# Designing a nanobody against a Gp6-like head-tail connector protein

The target is a Gp6-like head-tail connector protein from Halobacteroidaceae, possibly a single domain of it. The binding site spans helices bearing both acidic and hydrophobic side chains, along with neighbouring loops.

Target sequence: MEYITLAEAKSYITFLDETDTSFDGKLNPIVAGVNSKIAKGTNESIRDDELHLLACEWVEWKFSSIPGVDKLKEDDVTKEYNLNGKGIPVEFANIMASYIEPEPEPDDNEMTVTLI

Starting nanobody (VHH) sequence: QVQLQESGGGTVQPGGSLKLSCSAAPEITSRIKGMGWFRQAPGQEREFVAGIRRLFGSTYYADSVKGRFTISRDNAMNAVYLQMNSVKAEDTAVYYCAALDTALKLNPEGNYDYWGQGTQVTVSS

This is the structural model for those sequences.
């Protein structure tokens, strides 16, 4: 399932010129990894706008973390995330979990979170 | 039809403060993925000022306004705000609100789907 393409990622990343191909070799594995993680975390849910935006933010976050790429950033506001035990931002995991249907027990599910 | 409407422009003294607002028409608010402010002084090209993304609220600022201006939004992206502090003469410009319906960079190279009519900010020196 393709939640994001390389072209879409390059169009989204704030500190890249979308016509610059010099980082494609680093971006391609990140795009593939994010697509795989969203597919697994949503049990192969069909791409919608929310999963696409999640993929955009995830690719940018991973790309920003590469040594040497941090020098490309001229933006002084960086989104920091609290990570879960699998190294995934909690906000990302919460969005993906919303695509997995809970057990049908209406009295028992008011604060039950089924996490991956 | 007007899709974005700016307000709050006017005259302010150097070192003063001003808050701009931009409201989005109800028919586009569910499609807005990010909003930003641009400005254009007479005889100059339009330049990016600040932007904010919908999903996690990440903010972005031009170097010339960092530490002085703050972009914010309401939860539904019905409105975006630009708090302008410590204003300078060079901040004098028409300020435009812009909104994104597709993935877009929040910088001068990005394309925006909706634009407001602009509101004048004049810093009287």
């Amino acid at each position: 399932m393709e939640y994001i393409t390389l072209a879409e990622a390059k169009s989204y990343i704030t500190f890249l010129d979308e016509t610059d191909t010099s980082f494609d070799g680093k971006l391609n594995p990140i795009v593939a990894g994010v697509n795989s993680k969203i597919a697994k975390g949503t049990n192969e849910s069909i791409r919608d706008d929310e999963l696409h935006l999640l993929a955009c933010e995830w690719v940018e976050w991973k790309f920003s973390s590469i040594p040497g790429v941090d020098k490309l950033k001229e933006d002084d506001v960086t989104k920091e995330y609290n990570l879960n035990g699998k190294g995934i931002p909690v906000e990302f995991a919460n969005i993906m979990a919303s695509y997995i249907e809970p057990e049908p027990e209406p009295d028992d599910n008011e604060m039950t979170v089924t996490l991956i | 039809q007007v899709q974005l409407q700016e307000s709050g422009g006017g005259t302010v003294q150097p070192g003063g403060s001003l808050k701009l607002s931009c409201s989005a028409a109800p028919e586009i608010t569910s499609r807005i993925k990010g909003m930003g402010w641009f400005r254009q002084a007479p005889g100059q090209e339009r330049e990016f000022v600040a932007g904010i993304r919908r999903l996690f609220g990440s903010t972005y600022y031009a170097d010339s306004v960092k530490g002085r201006f703050t972009i914010s939004r309401d939860n539904a992206m019905n409105a975006v705000y630009l708090q302008m502090n410590s204003v300078k003469a060079e901040d004098t410009a028409v300020y435009y609100c812009a909104a994104l319906d597709t993935a877009l960079k929040l910088n001068p190279e990005g394309n925006y789907d909706y634009w407001g009519q602009g509101t004048q900010v004049t810093v009287s020196s």

All structures and binding changes here come from computation, and none has been measured. Residues are numbered sequentially along each chain, without an antibody numbering scheme. Each variant is made by changing binder residues in the best design so far.

## The CDR3 edge and the CDR2 tip

Binder Leu104, in CDR3, grazes target Ser11 and Tyr12. Does changing Leu104 to Thr make the nanobody bind more tightly or more loosely?

Much more tightly, by prediction, and this becomes the best design so far. Thr104 only brushes target Ser11, but binder Leu106 gains a backbone hydrogen bond to that serine and rests against target Tyr12, while binder Phe56 reaches target Leu54. Binder Arg53 loses its hydrogen bonds to target Tyr12. The smaller side chain may help indirectly, by letting the loop settle differently.

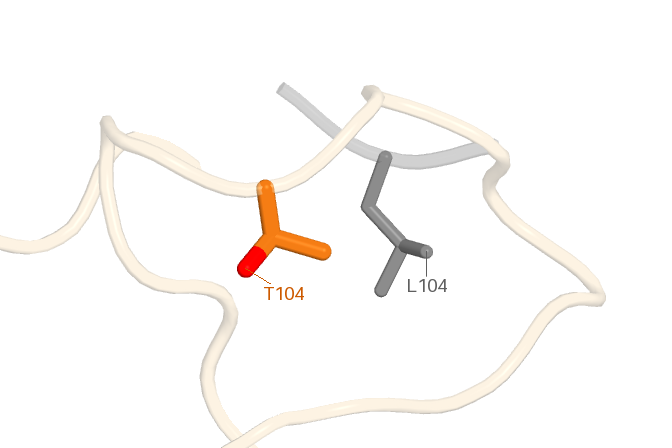
Leu104 to Thr, with the old side chain gray and the new one orange; target residues, blue in other close-ups, are too distant to be drawn. Dashes in these pictures mark polar contacts in a single prediction; some don't hold up in repeat predictions, and the text doesn't count them.

In CDR2, binder Phe56 lies against target Leu54, Glu57, Glu91, Phe92 and Ile95. Would changing Phe56 to Leu hurt binding?

Yes, it is predicted to hurt badly. The pose shifts, bringing Leu56 against target Trp61, Tyr81, Pro89, Glu91 and Phe92, with a backbone hydrogen bond to target Glu57. Binder Leu106 loses its bond to target Ser11. In this setting, the new contacts apparently cannot make up for the aromatic ring's packing.

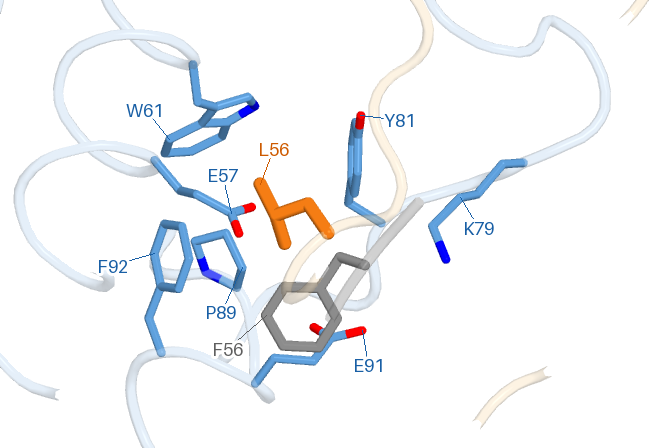
Phe56 to Leu, among target Glu57, Trp61, Tyr81, Pro89, Glu91 and Phe92.

Binder Leu55 nestles against target Leu53, Leu54 and Ile95, and binder Leu106 meets target Ser11, Tyr12 and Thr14. Binder Ser30 and Thr102 skim target Asp49 and Leu53, respectively. How is binding affected by changing Ser30 to Thr, Leu55 to Pro, Thr102 to Arg and Leu106 to Phe?

Very negatively, in the prediction, which yields no reliable pose. Proline could distort CDR2 and the larger side chains could crowd CDR3, but their effects cannot be separated.

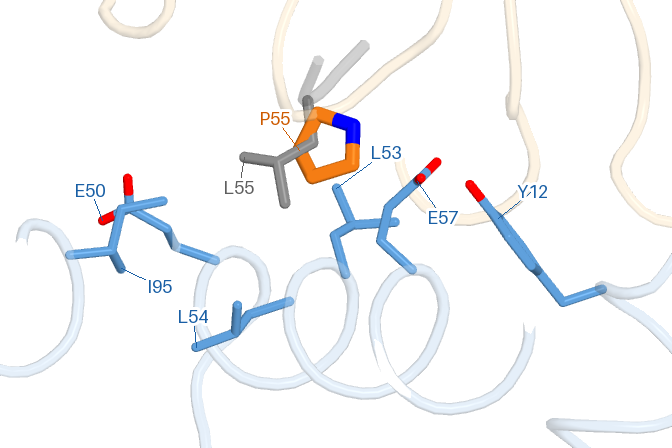
Leu55 to Pro, near target Leu53, Leu54, Glu57 and Ile95.

Binder Thr102 lightly touches target Leu53, as binder Thr104 does target Ser11. Is binding tighter or looser after changing Thr102 to Ser and Thr104 to Leu?

It is predicted to be far looser, and the nanobody cannot be placed with confidence. Undoing the earlier gain at position 104 plausibly contributes, though such faint contacts do not explain so large a loss.

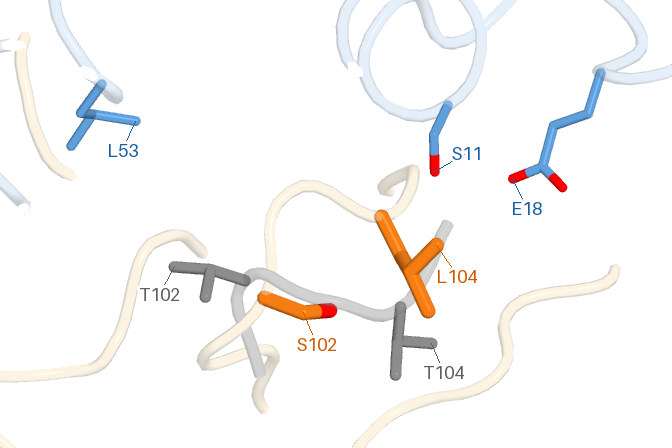
Thr102 to Ser and Thr104 to Leu, with target Ser11, Glu18 and Leu53.

## CDR2 and the acidic helix

Binder Arg53 leans on target Tyr12 and forms salt bridges with target Glu57 and Glu60. Binder Arg31 just reaches target Asp49, binder Tyr60 grazes target Thr14 and Asp76, and binder Ala103 brushes target Ser11. Would changing Arg31 to Ser, Arg53 to Asn, Tyr60 to Asp and Ala103 to Leu hurt binding?

Yes, the predicted damage is severe, and no dependable pose emerges. Removing positive charges and adding a negative one probably suits this acidic surface poorly, although no single change can be blamed.

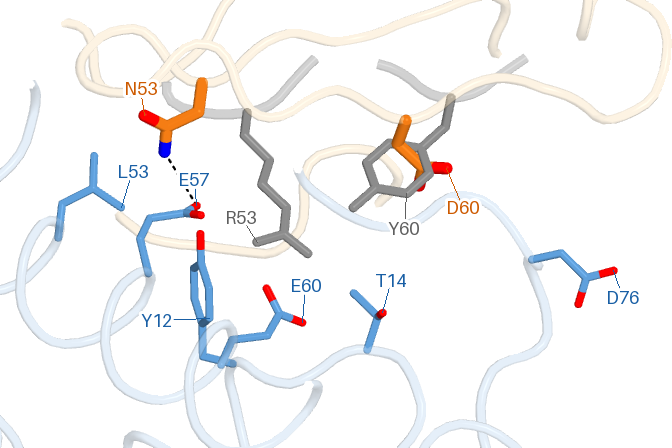
Arg53 to Asn and Tyr60 to Asp, with target Tyr12, Thr14, Glu57, Glu60 and Asp76.

Binder Phe56 still sits in the patch around target Phe92, while binder Thr59 has no lasting contact. Binder Thr102 and Thr104 skim target Leu53 and Ser11. What happens to binding on changing Phe56 to Leu, Thr59 to Leu, Thr102 to Ser and Thr104 to Leu?

Predicted binding improves, and all four changes carry forward. In a shifted pose, Leu56 fits against target Trp61, Tyr81, Pro89 and Phe92, and its backbone bonds to target Glu57 and Lys79. Binder Arg53 trades its salt bridge with target Glu57 for hydrogen bonds to target Tyr12 and Thr14. The other new side chains make little or no contact.

Three of these changes appear in earlier, much weaker variants. Their value seems to depend on the combination and the pose it allows, and Leu59 is never tested alone.

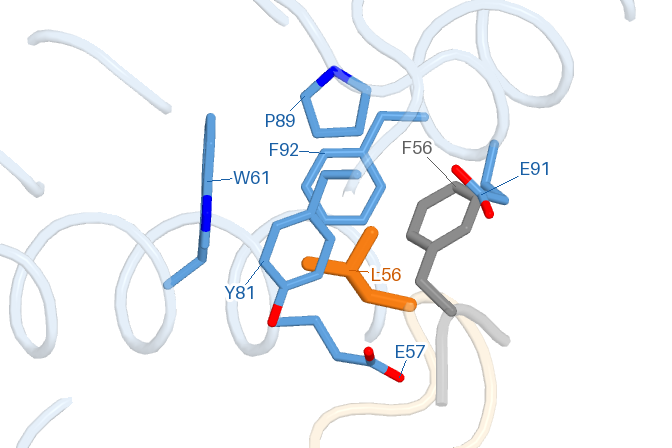
Phe56 to Leu, beside target Glu57, Trp61, Tyr81, Pro89, Glu91 and Phe92.

Binder Gly57 makes glancing contact with target Glu57 and Lys79. Does changing Gly57 to Pro tighten or loosen binding?

It loosens predicted binding greatly, leaving the pose uncertain. Glycine permits backbone angles that proline's ring forbids, so the CDR2 turn may need that freedom.

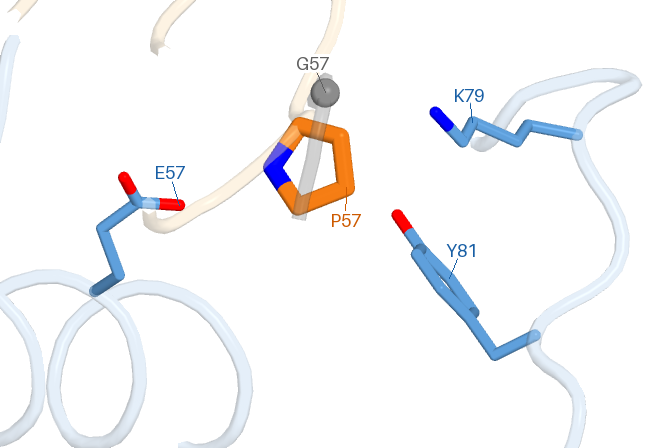
Gly57 to Pro, shown with target Glu57, Lys79 and Tyr81.

Binder Leu55 presses against target Leu53, Leu54, Glu57 and Ile95, and its backbone bonds to that glutamate. Would changing Leu55 to Asn weaken the nanobody's hold?

Yes, a large loss is expected, with no convincing pose. Asparagine is close to leucine in size, which suggests that the trouble is a polar amide in a mostly hydrophobic patch.

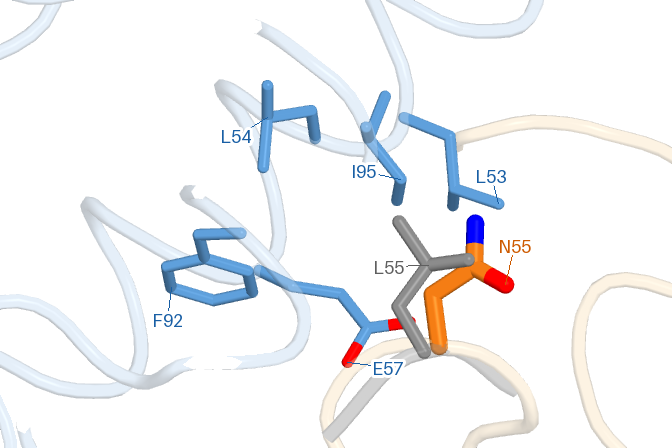
Leu55 to Asn, shown with target Leu53, Leu54, Glu57, Phe92 and Ile95.

## CDR3 and the flanks of the site

Binder Leu59 grazes target Glu74, and binder Ala103 rests on target Tyr12. How is binding affected by changing Leu59 to Ser and Ala103 to Phe?

Positively, according to the prediction, making this the best design so far. Phe103 lies across target Asp49, His52, Leu53 and Cys56, whereas Ser59 only skims target Asp75 and Asp76. Binder Phe48 and Asn107 gain contact with target Phe15, and binder Leu106 with target Thr14, while binder Tyr60 and Tyr61 lose some loop contacts. A ring covering helix surface beyond alanine's reach is a plausible explanation, but the gain belongs to the pair.

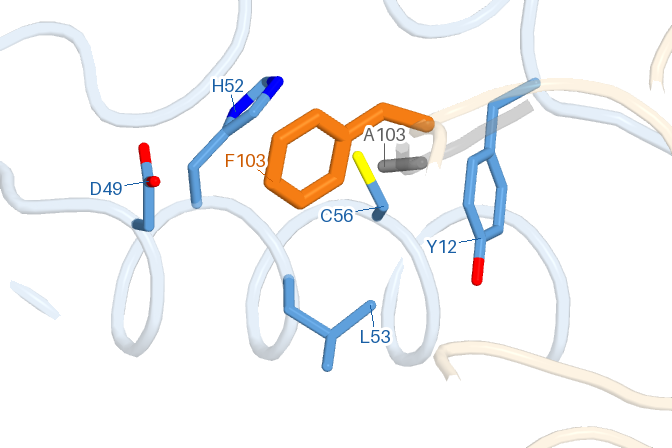
Ala103 to Phe, with target Tyr12, Asp49, His52, Leu53 and Cys56.

Binder Leu106 lies against target Thr14 and bonds to it through the backbone. Does the Leu106 to Ser variant bind more tightly or more loosely?

More loosely, as modelled. Ser106 hardly reaches target Thr14, and binder Phe48 and Asn107 lose their packing and hydrogen bond, respectively, with target Phe15. Leucine's bulk probably steadies this edge, and a new bond from binder Ser58 to target Tyr81 seems not to compensate.

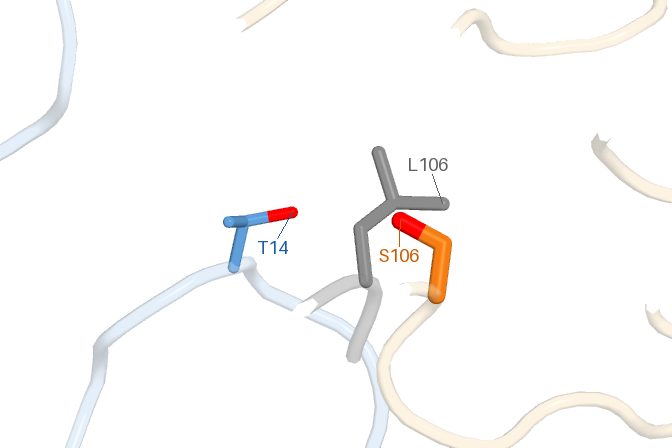
Leu106 to Ser, beside target Thr14.

Binder Lys105 runs along target Ser11 through Thr14 and Glu18, bonding to the target backbone at Lys10, Ser11, Ile13 and Leu16. Binder Leu55 occupies its hydrophobic patch, now including target Phe92. Would changing Leu55 to Asp and Lys105 to Ser hurt?

Yes, predicted binding falls sharply, and no trustworthy pose remains. Aspartate would bury a negative charge near target Glu57, and serine is probably too short to preserve lysine's network. Either could be responsible.

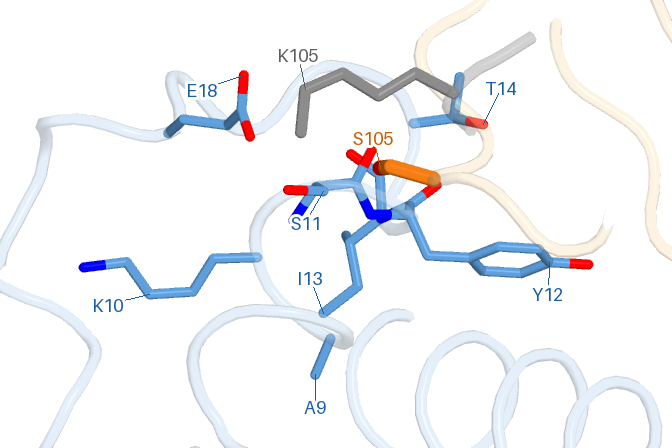
Lys105 to Ser, shown with target Ala9 through Thr14 and Glu18.

## CDR2 along the helices and adjoining loops

Binder Leu55 contacts target Leu53, Leu54, Glu57, Phe92 and Ile95. How does binding respond to changing Leu55 to Gly?

Very poorly, by prediction, with no well-defined pose. Glycine adds neither charge nor bulk, so the likely costs are lost packing and a floppier loop.

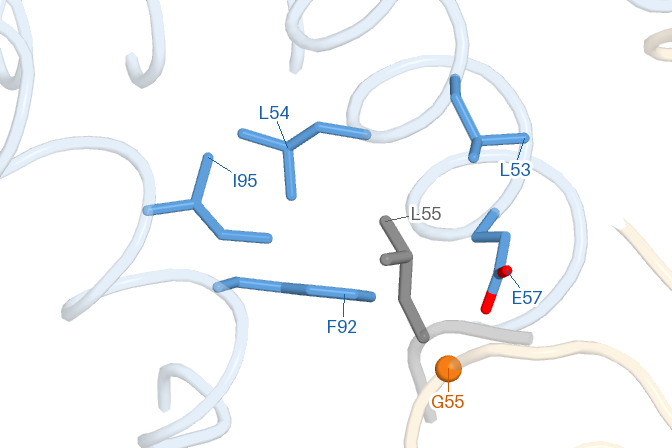
Leu55 to Gly, shown with target Leu53, Leu54, Glu57, Phe92 and Ile95.

Binder Ser58 brushes target Trp61, Lys79 and Tyr81, and binder Ser59 skims target Asp75 and Asp76. Is binding tighter or looser after changing Ser58 to Thr and Ser59 to Thr?

Neither: it is predicted to be about as good, and the changes are not kept. Both threonines stay at the fringe of the interface. Binder Tyr60 gains contact with target Phe15, while binder Gly57 loses a backbone bond to target Lys79. The added methyl groups appear to find room but little to grip.

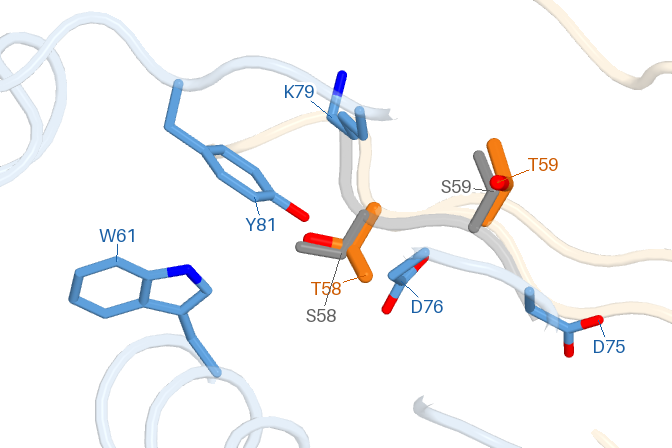
Ser58 to Thr and Ser59 to Thr, with target Trp61, Asp75, Asp76, Lys79 and Tyr81.

Binder Leu55 touches the target's acidic Glu57 as well as its hydrophobic patch. Would changing Leu55 to Lys hurt binding?

Yes, it is predicted to hurt greatly, and the pose becomes unreliable. Even with an acid nearby, burying a charged amine among hydrophobic side chains probably costs too much.

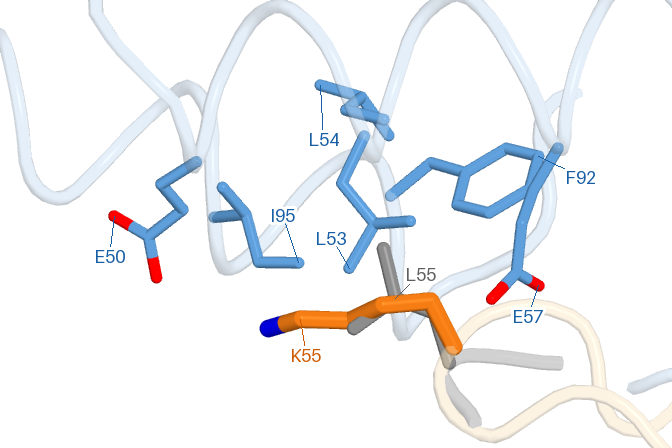
Leu55 to Lys, shown with target Glu50, Leu53, Leu54, Glu57, Phe92 and Ile95.

Binder Tyr60 rests on target Thr14 and hydrogen-bonds to target Glu60. Binder Leu55 fills its patch, while binder Lys105 and Leu106 hold the stretch around target Thr14. How is binding affected by changing Leu55 to Tyr, Tyr60 to Asn, Lys105 to Glu and Leu106 to Pro?

The computed effect is strongly negative, with no credible placement. Crowding by tyrosine, asparagine's shorter reach, a reversed charge near target Glu18 and proline's constrained backbone could each contribute.

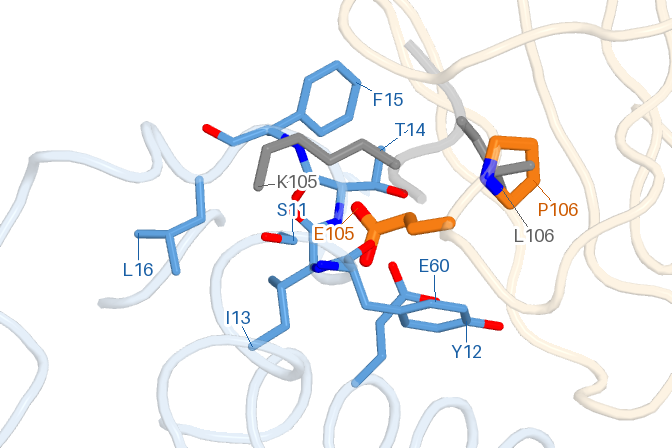
Lys105 to Glu and Leu106 to Pro, shown with target Ser11 through Leu16 and Glu60.

The backbone of binder Gly57 bonds to target Lys79, and binder Tyr60 engages target Thr14 and Glu60. Does changing Gly57 to Glu and Tyr60 to Gln give tighter or looser binding?

Much looser, by prediction. The binder's new Glu57 merely grazes target Lys79, and Gln60 keeps target Thr14 but loses target Glu60. Binder Phe48, Leu106 and Asn107 also lose contacts with target Thr14 or Phe15. An altered turn and a missing ring may together unsettle the wider interface.

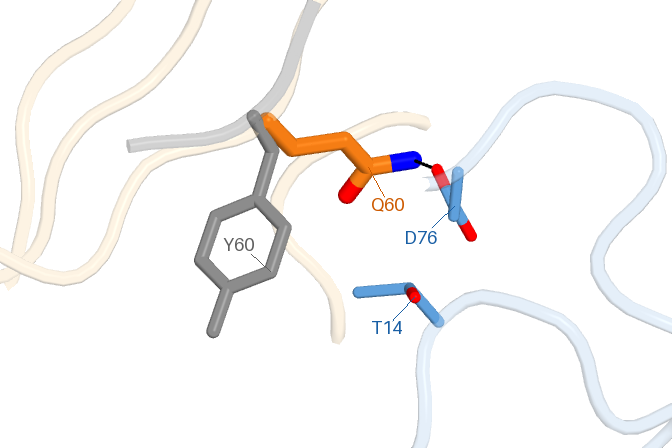
Tyr60 to Gln, with target Thr14 and Asp76.

Binder Arg53 lies against target Tyr12 and Glu57, hydrogen-bonds to that tyrosine and forms a salt bridge with target Glu60. Would changing Arg53 to Lys hurt binding?

No, it is expected to have no real effect, and arginine stays. Lys53 keeps the salt bridge, still rests on target Tyr12 and bonds to its backbone, and adds a bond to target Thr14. Binder Lys105 loses some contacts as CDR2 gains others. Either long, positive side chain seems to serve.

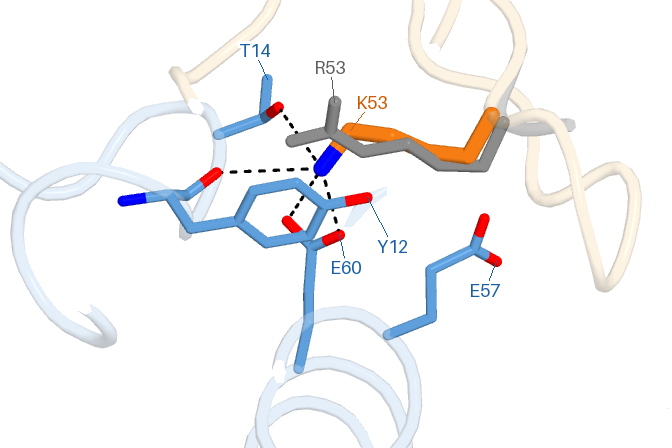
Arg53 to Lys, with target Tyr12, Thr14, Glu57 and Glu60.

## The whole interface

The best design overall differs from the start by Phe56 to Leu, Thr59 to Ser, Thr102 to Ser and Ala103 to Phe, with position 104 back at leucine. It is predicted to bind far better than the start, and its interface is modelled with confidence.

Final sequence: QVQLQESGGGTVQPGGSLKLSCSAAPEITSRIKGMGWFRQAPGQEREFVAGIRRLLGSSYYADSVKGRFTISRDNAMNAVYLQMNSVKAEDTAVYYCAALDSFLKLNPEGNYDYWGQGTQVTVSS

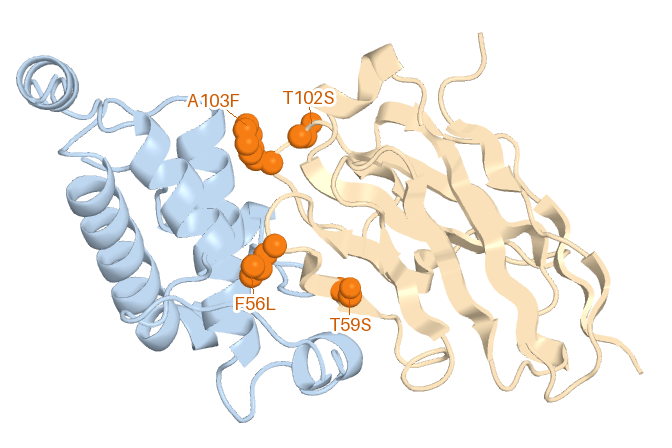
The final complex, with the target pale blue, the binder pale orange and side chains that differ from the start as orange spheres.

In CDR2, the predictions most clearly favor leucine at binder position 55, against target Leu53, Leu54, Phe92 and Ile95. They also favor arginine or lysine at 53, facing target Glu60, and glycine at 57. Leucine at 56 suits the aromatic patch around target Trp61 and Tyr81, but is favored only alongside other changes.

In CDR3, the predictions favor leucine at 106, beside target Thr14. Phenylalanine at 103, covering the helix around target His52, and lysine at 105, bonding to the target backbone, also look valuable, as does tyrosine at 60 in CDR2. The evidence for these three comes only from combined changes.

The predictions argue against polar, charged or missing side chains at binder position 55, proline in the CDR2 turn and, less certainly, added negative charge facing this acidic site. Binder positions 58 and 59 accept serine or threonine, but light contact does not guarantee tolerance: position 104 scarcely meets the target and still strongly affects predicted binding.